An arginine in a loop of the target, a bacterial alcohol dehydrogenase, meets two helices of an 81-residue minibinder at once, offering them its charge, its long side chain and its backbone. All structures and binding effects described here are computed, not measured.

Target sequence: MGADRVLFGSEDLGTVCLEVRRDGDQWKATKRWSSKSLRPAYNDFVLYDGTAYGFDGGIFGAIDVQTGKRRWKGGRYGHGQVLLLADQGLLLVSAESGEVAILSATPEKHRELARFQAIEGKTWNHPAMAHGCLYLRNDQEIACFRLASNSSR

Starting binder: DYQERVKKQFLKRLEKIYKKYKSKYFKDDVKTVNELIEDNKDDPKKANESLINFFESEAETAGTPFSKEAYKIIKEVIKEN

Co-folded model of the target and the binder:
Amino acid sequence: MGADRVLFGSEDLGTVCLEVRRDGDQWKATKRWSSKSLRPAYNDFVLYDGTAYGFDGGIFGAIDVQTGKRRWKGGRYGHGQVLLLADQGLLLVSAESGEVAILSATPEKHRELARFQAIEGKTWNHPAMAHGCLYLRNDQEIACFRLASNSSR
Amino acid sequence: DYQERVKKQFLKRLEKIYKKYKSKYFKDDVKTVNELIEDNKDDPKKANESLINFFESEAETAGTPFSKEAYKIIKEVIKEN
């Protein structure tokens, strides 16, 4: 099949999946689905094992990538950000409040495993992860946390 | 129909606690309730599970008296029907 799928989102349009394929000398795009179940604003979504995780306004949620159908909605984190910890099957959500929440990356339901106040003040910047360390910043401070999870065997 | 009965009973009670606690989320919660029921209109068990899970997550993440009471109410309404 010479078709590729492109997934994009916006606050106004929700999330749209297009099928893009080459037909002769031209590229053609057809809409596979659209969904108002994720409406990212100033934040991205992440993909893991066929599910997209992101924000519908200030509420976190999950949609099936193949169909665009909602798997779940839950977790009112405000206008936050999400990181995928793919090796661990976890989502790290940086909440607008400066809290960090650790979620299971699961299509079953919203499942928050841990939460802590990482920095003070409104936090909209995207968190970063390197060598087991989580970095967060806002307009007042930058903080680094080592995530303790490497001994579960 | 059953899902409409659950929705009407829940939203009626939710509106009362919205006024009690002066919550700003009532319209958003009504929208979410409608979405979760429509998503699962052919499967009332999944619709109920989705509603319980949503209000459970709201109680866990927001932790306000409103969110905790809303979670209690959805469980009660589902049990009563």

That arginine is R76, and it belongs to a largely basic site. From the binder's helix 2, Y25 and D29 contact it, while T32, E35 and D39 share the target's R70 and K73. From helix 3, F54, S57, E58 and T61 follow the target's chain from K73 through G74 and G75 to Y77. Each mutant is made from the best binder so far, the working design, and compared with it.

## Mutant 1: E56→K

The binder's E56, in helix 3, only grazes the target's K109. With lysine here, predicted affinity decreases. The binder shifts, its N53 leaves K109, and its S57 trades the target's G74 and G75 for a hydrogen bond to H110. Added positive charge probably suits this basic surface poorly.

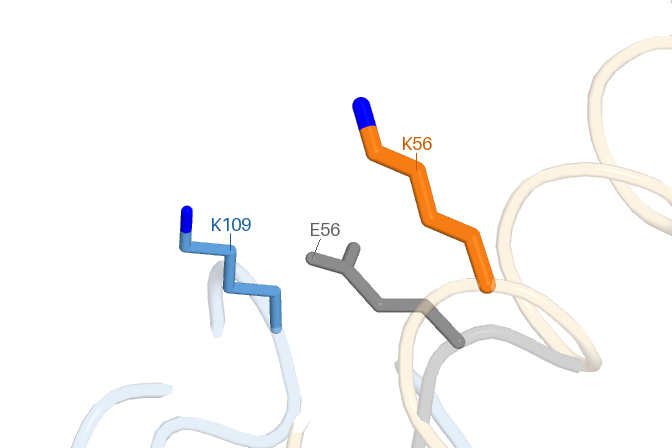
E56→K beside the target's K109, with the old side chain in gray, the new one in orange and the target's residue in blue. Each close-up shows one of several predicted models, with close polar atoms joined by dashes; only those that persist from model to model count as bonds in the text.

## Mutant 2: Y71→F

This mutation removes a hydroxyl from the binder's Y71, a helix 4 residue with no stable target contact. It is predicted to be tolerated, without gain, and is not kept. The phenylalanine also stays off the target, which may explain the indifference.

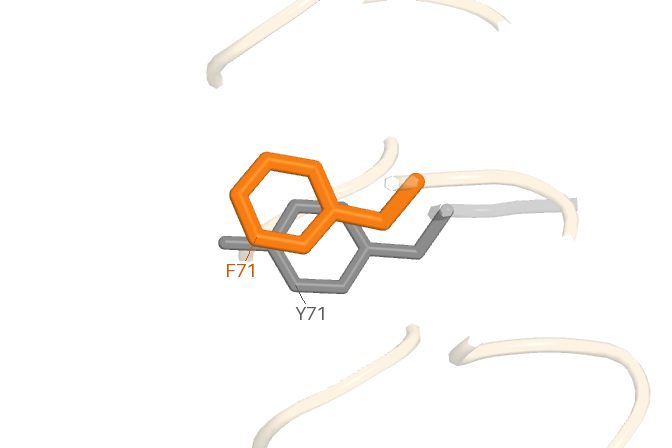
Y71→F, with no target residue near enough to draw.

## Mutant 3: T32→K

In helix 2, the binder's T32 rests against the target's K73 and hydrogen-bonds to it. The lysine mutant ranks far worse and cannot be placed reliably on the target. A long, positive side chain likely crowds and repels K73, where a small hydroxyl-bearing one fits.

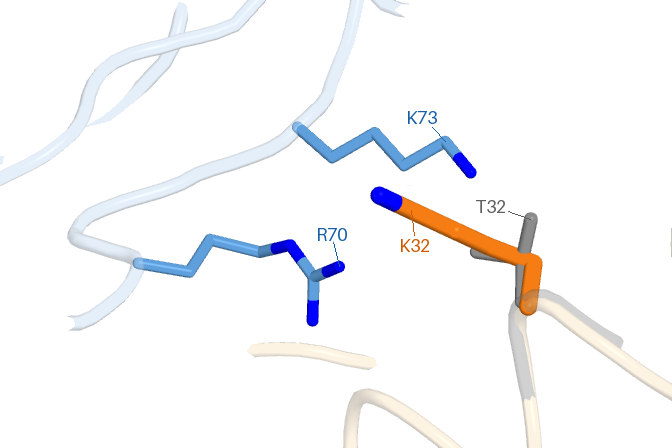
T32→K, overlaid on the earlier design's pose, with the target's R70 and K73.

## Mutant 4: F26→Y and I37→M

Neither F26 nor I37, both in the binder's helix 2, keeps a contact with the target. The pair comes out ahead in the prediction and enters the working design. The new residues stay off the target too. The binder's K31 moves away from the like-charged target K73, and its T61 loses a backbone hydrogen bond to the target's R115. These contacts do not clearly explain the gain, and neither mutation can be credited alone.

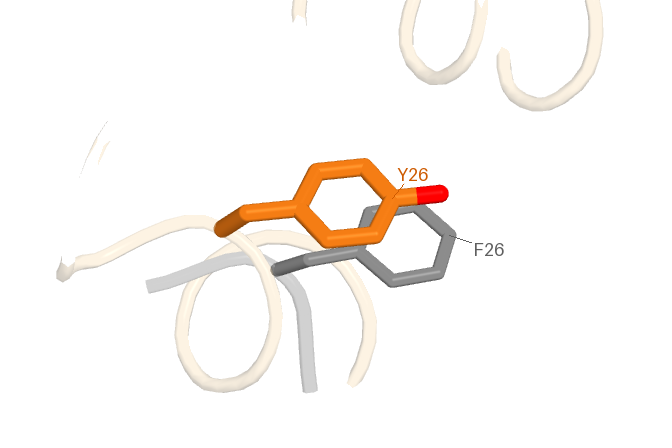
F26→Y, with no target residue within drawing range.

## Mutant 5: E60→L

The binder's E60, in helix 3, brushes the target's H110 and R115. Leucine leaves predicted affinity about the same and is not carried forward. It lies against the target's E112, and the binder's N53 gains a hydrogen bond to the backbone of H110, so new contacts alone do not guarantee improvement.

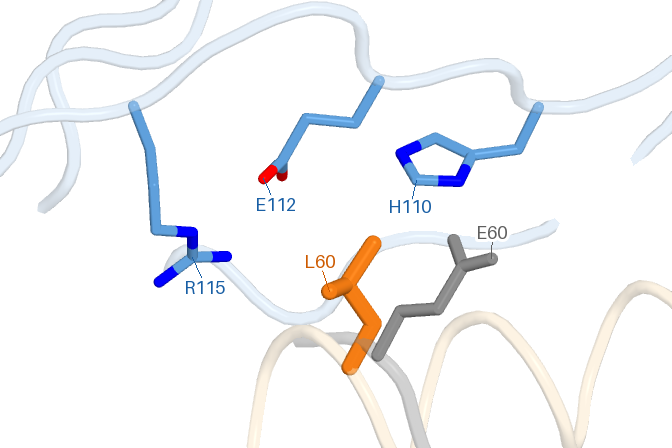
E60→L with the target's H110, E112 and R115.

## Mutant 6: M37→I and P65→K

The binder regains its original isoleucine in helix 2 and loses a proline in helix 4, at positions without lasting target contacts. The mutant ranks about level, so the working design stands. Neither new residue engages the target. This hints that Y26 matters more than M37 in the earlier gain, though K65 could mask a loss.

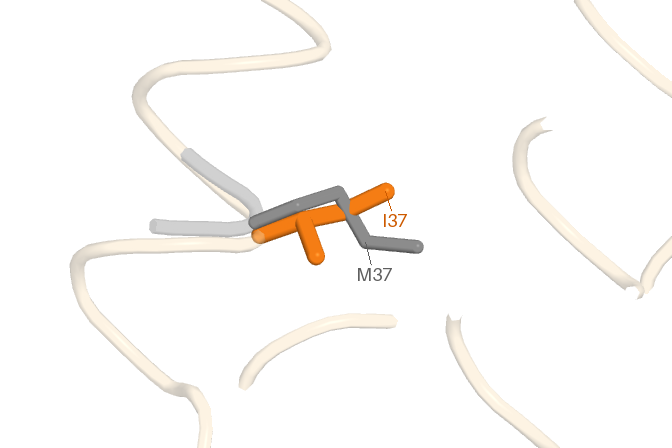
M37→I, with no target residue close enough to show.

## Mutant 7: E35→D and E60→N

The binder's E35 lies against the target's R70 and forms salt bridges with R70 and K73, near the target's acidic D56. The binder's E60 has only marginal contacts. Together the mutations are computed to be unfavorable. D35 keeps the bridges but not the packing, N60 has no stable partner, and the binder's T61 loses its hold on the target's G75 and R76 backbone. Aspartate may be too short, although its effect is not isolated.

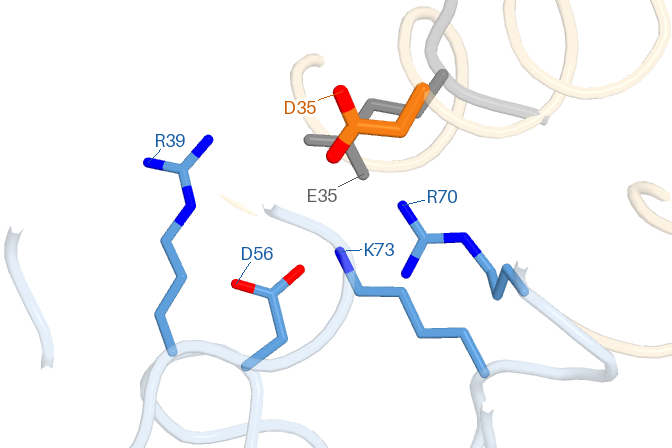
E35→D among the target's R39, D56, R70 and K73.

## Mutant 8: F54→I and E58→V

In helix 3, the binder's F54 covers the target's I59 and K73, while its E58 lies along the target's R76 in a salt bridge. Predicted affinity decreases sharply. I54 no longer reaches I59, and V58 touches R76 without pairing with its charge. Either loss could be responsible, and both β-branched replacements may also weaken the helix.

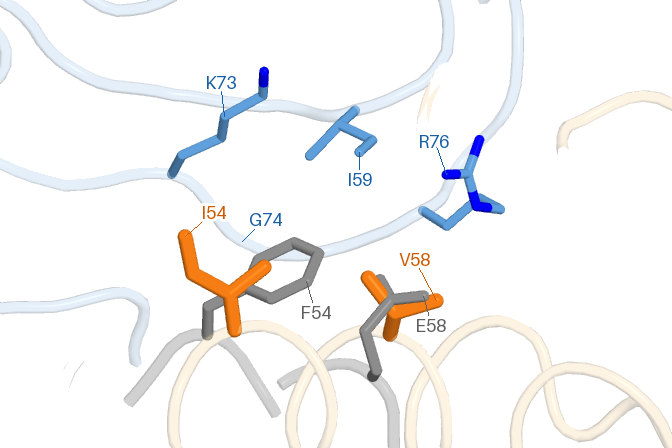
F54→I and E58→V with the target's I59, K73, G74 and R76.

## Mutant 9: S57→E

The binder's small S57 nestles against the target's G74 and H110. Glutamate is predicted to be severely damaging. It hydrogen-bonds to H110, but the binder moves, and its D28 and E58 both lose salt bridges to the target's R76. The space beside the glycine seems too tight for glutamate, however suitable its charge looks.

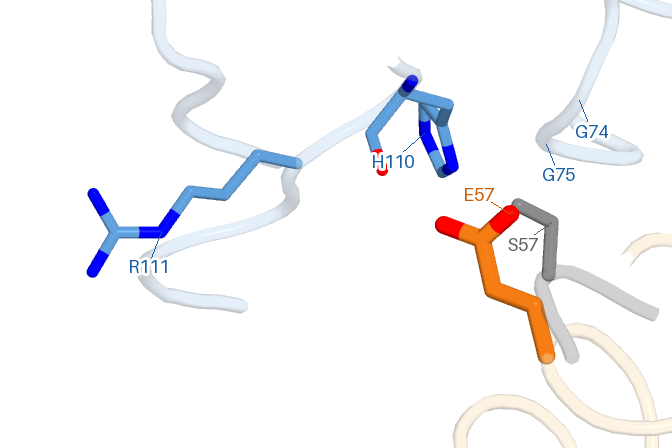
S57→E with the target's G74, G75, H110 and R111.

## Mutant 10: Y25→K and E56→D

The binder's Y25 leans on the target's R76, and its E56 skims the target's K109. This mutant comes out far behind in the prediction. K25 still touches R76 but sets a positive charge beside it, D56 has no steady partner, and the binder's T61 loses its bond to the R76 backbone. Exchanging aromatic packing for repulsion is a plausible cause, though D56 may contribute.

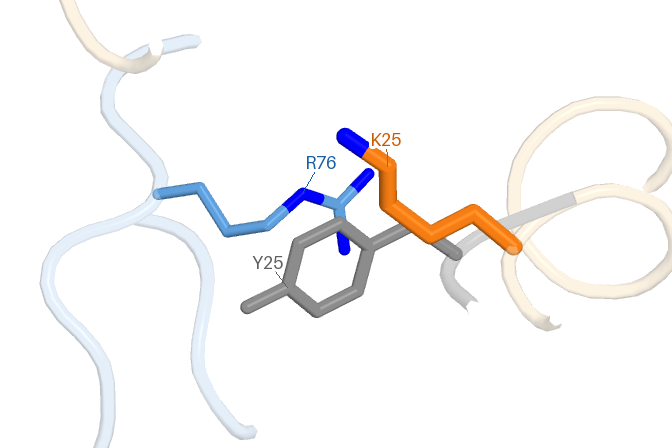
Y25→K beside the target's R76.

## Mutant 11: F54→Q and T61→Y

The binder's F54 sits on the target's I59 and K73, while its T61 fits against the target's G75 and Y77 and hydrogen-bonds to the R76 backbone. The double mutant ranks far worse. In a shifted pose, Q54 bonds to the K73 backbone without the ring's packing, and Y61 lies on the target's H110, R111 and E112 instead. Lost nonpolar contact, excess bulk at position 61, or both may displace the binder.

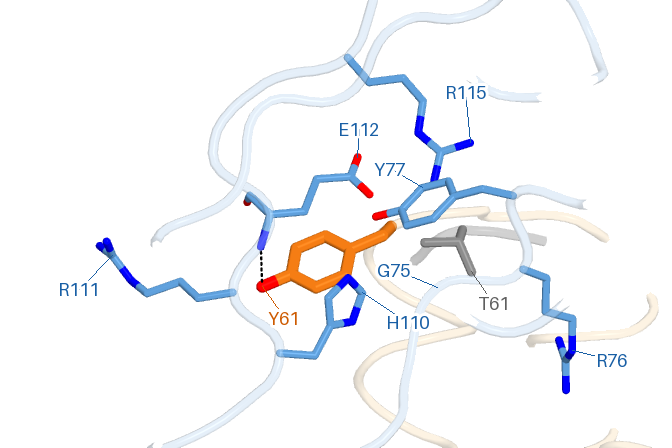
T61→Y with the target's G75, R76, Y77, H110, R111, E112 and R115.

## Mutant 12: E35→V and F54→R

These binder mutations replace the acid paired with the target's R70 and K73 and the ring over its I59 and K73. They are computed to be strongly unfavorable, and no dependable pose emerges. Both make the binder more positive opposite basic residues, a likely cost that cannot be divided between them.

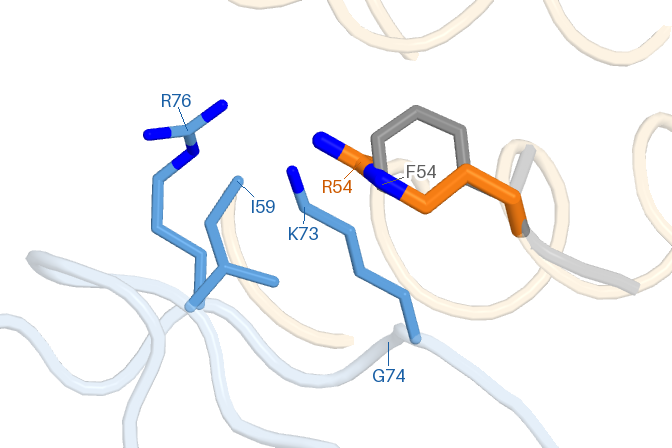
F54→R with the target's I59, K73, G74 and R76.

## Mutant 13: D29→Q

The binder's D29, in helix 2, forms a salt bridge with the target's R76. With glutamine, predicted affinity increases, and the mutation joins the working design. Q29 hardly reaches R76, so its contacts do not explain the gain. Since the binder's D28 and E58 also pair with that arginine, another acid may be redundant, and glutamine generally suits a helix better than aspartate.

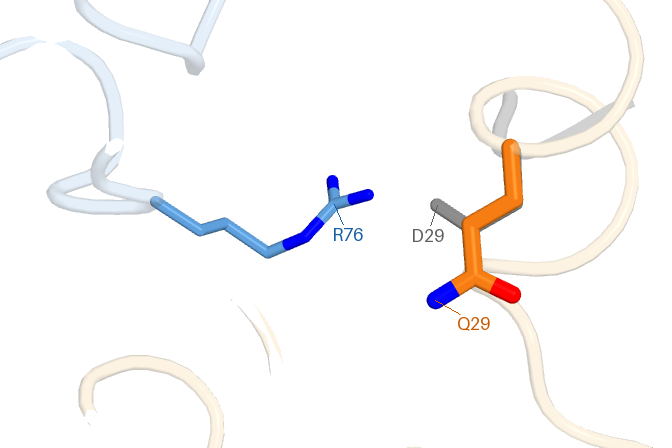
D29→Q beside the target's R76.

## Mutant 14: S57→D and E58→Q

The binder's S57 touches the target's G74 and H110 and bonds to the G75 backbone, while its E58 pairs with the target's R76. The mutations are predicted to be highly damaging. D57 keeps serine's contacts, but Q58 exchanges the salt bridge for hydrogen bonds, and the binder's T61 loses contact with the target's Y77 and R76 backbone. A charge confined at position 57 or the missing bridge could be to blame.

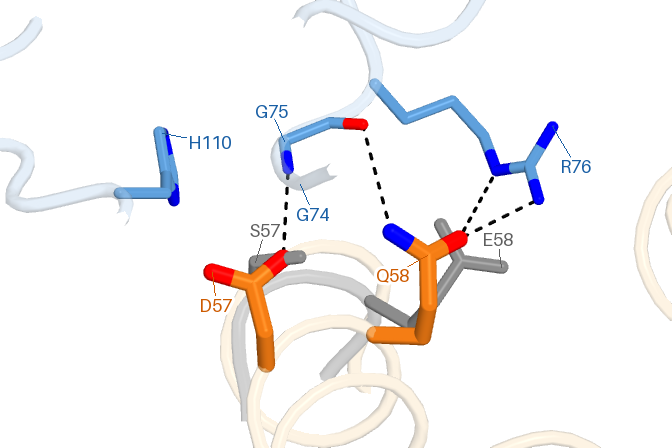
S57→D and E58→Q with the target's G74, G75, R76 and H110.

## Mutant 15: A62→E

The binder's A62, in helix 3, makes glancing contact with the target's R76. The glutamate mutant ranks worse. E62 finds no stable target partner, leaving the cause unclear, although giving up helix-favoring alanine may play a part.

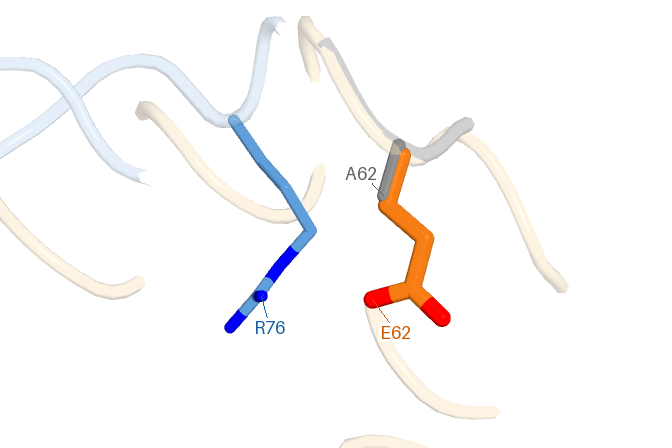
A62→E near the target's R76.

## Mutant 16: E35→Y

The binder's E35, which bridges the target's R70 and K73, now changes alone. Predicted affinity decreases greatly. Tyrosine still rests on R70 but forms neither salt bridge, suggesting that packing cannot substitute for negative charge here.

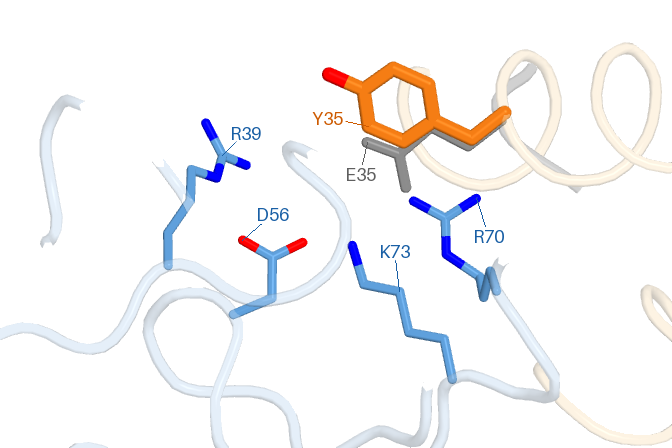
E35→Y among the target's R39, D56, R70 and K73.

## The final design and what the target favors

The best design is mutant 13, which carries F26→Y, D29→Q and I37→M. It ranks far better than the start, and its interface is predicted with confidence.

Final binder: DYQERVKKQFLKRLEKIYKKYKSKYYKDQVKTVNELMEDNKDDPKKANESLINFFESEAETAGTPFSKEAYKIIKEVIKEN

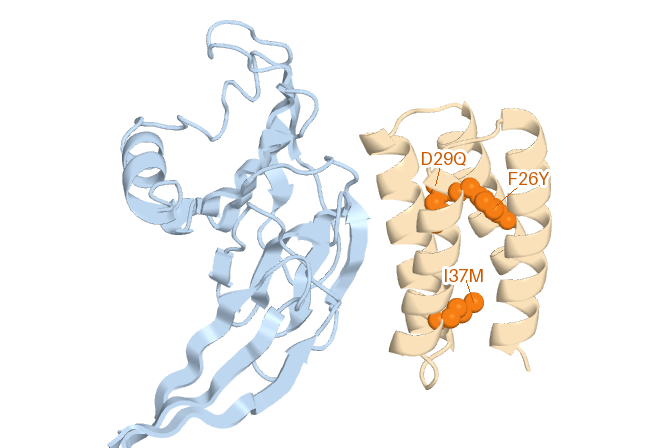
The final complex, with the target in pale blue, the binder in pale orange and the side chains that differ from the start as orange spheres.

The predictions favor a binder that meets this basic site with well-placed acids. On helix 2, that means glutamate at 35 for the target's R70 and K73, and a small polar residue at 32 for K73. The binder's D28 and D39 also form salt bridges, though neither is tested by mutation. On helix 3, position 57 is best kept small and neutral against the target's glycines. Evidence from paired mutations also supports keeping the binder's aromatic Y25 and acidic E58 at the target's R76, aromatic F54 over the target's I59 and K73, and compact T61 bonded to the R76 backbone.

The predictions disfavor positive charge facing the target's lysines and arginines, bulk near its glycines, and extra acid around R76. The computed gains come from helix 2 positions at the edge of the interface or away from it, with the central side chains left intact.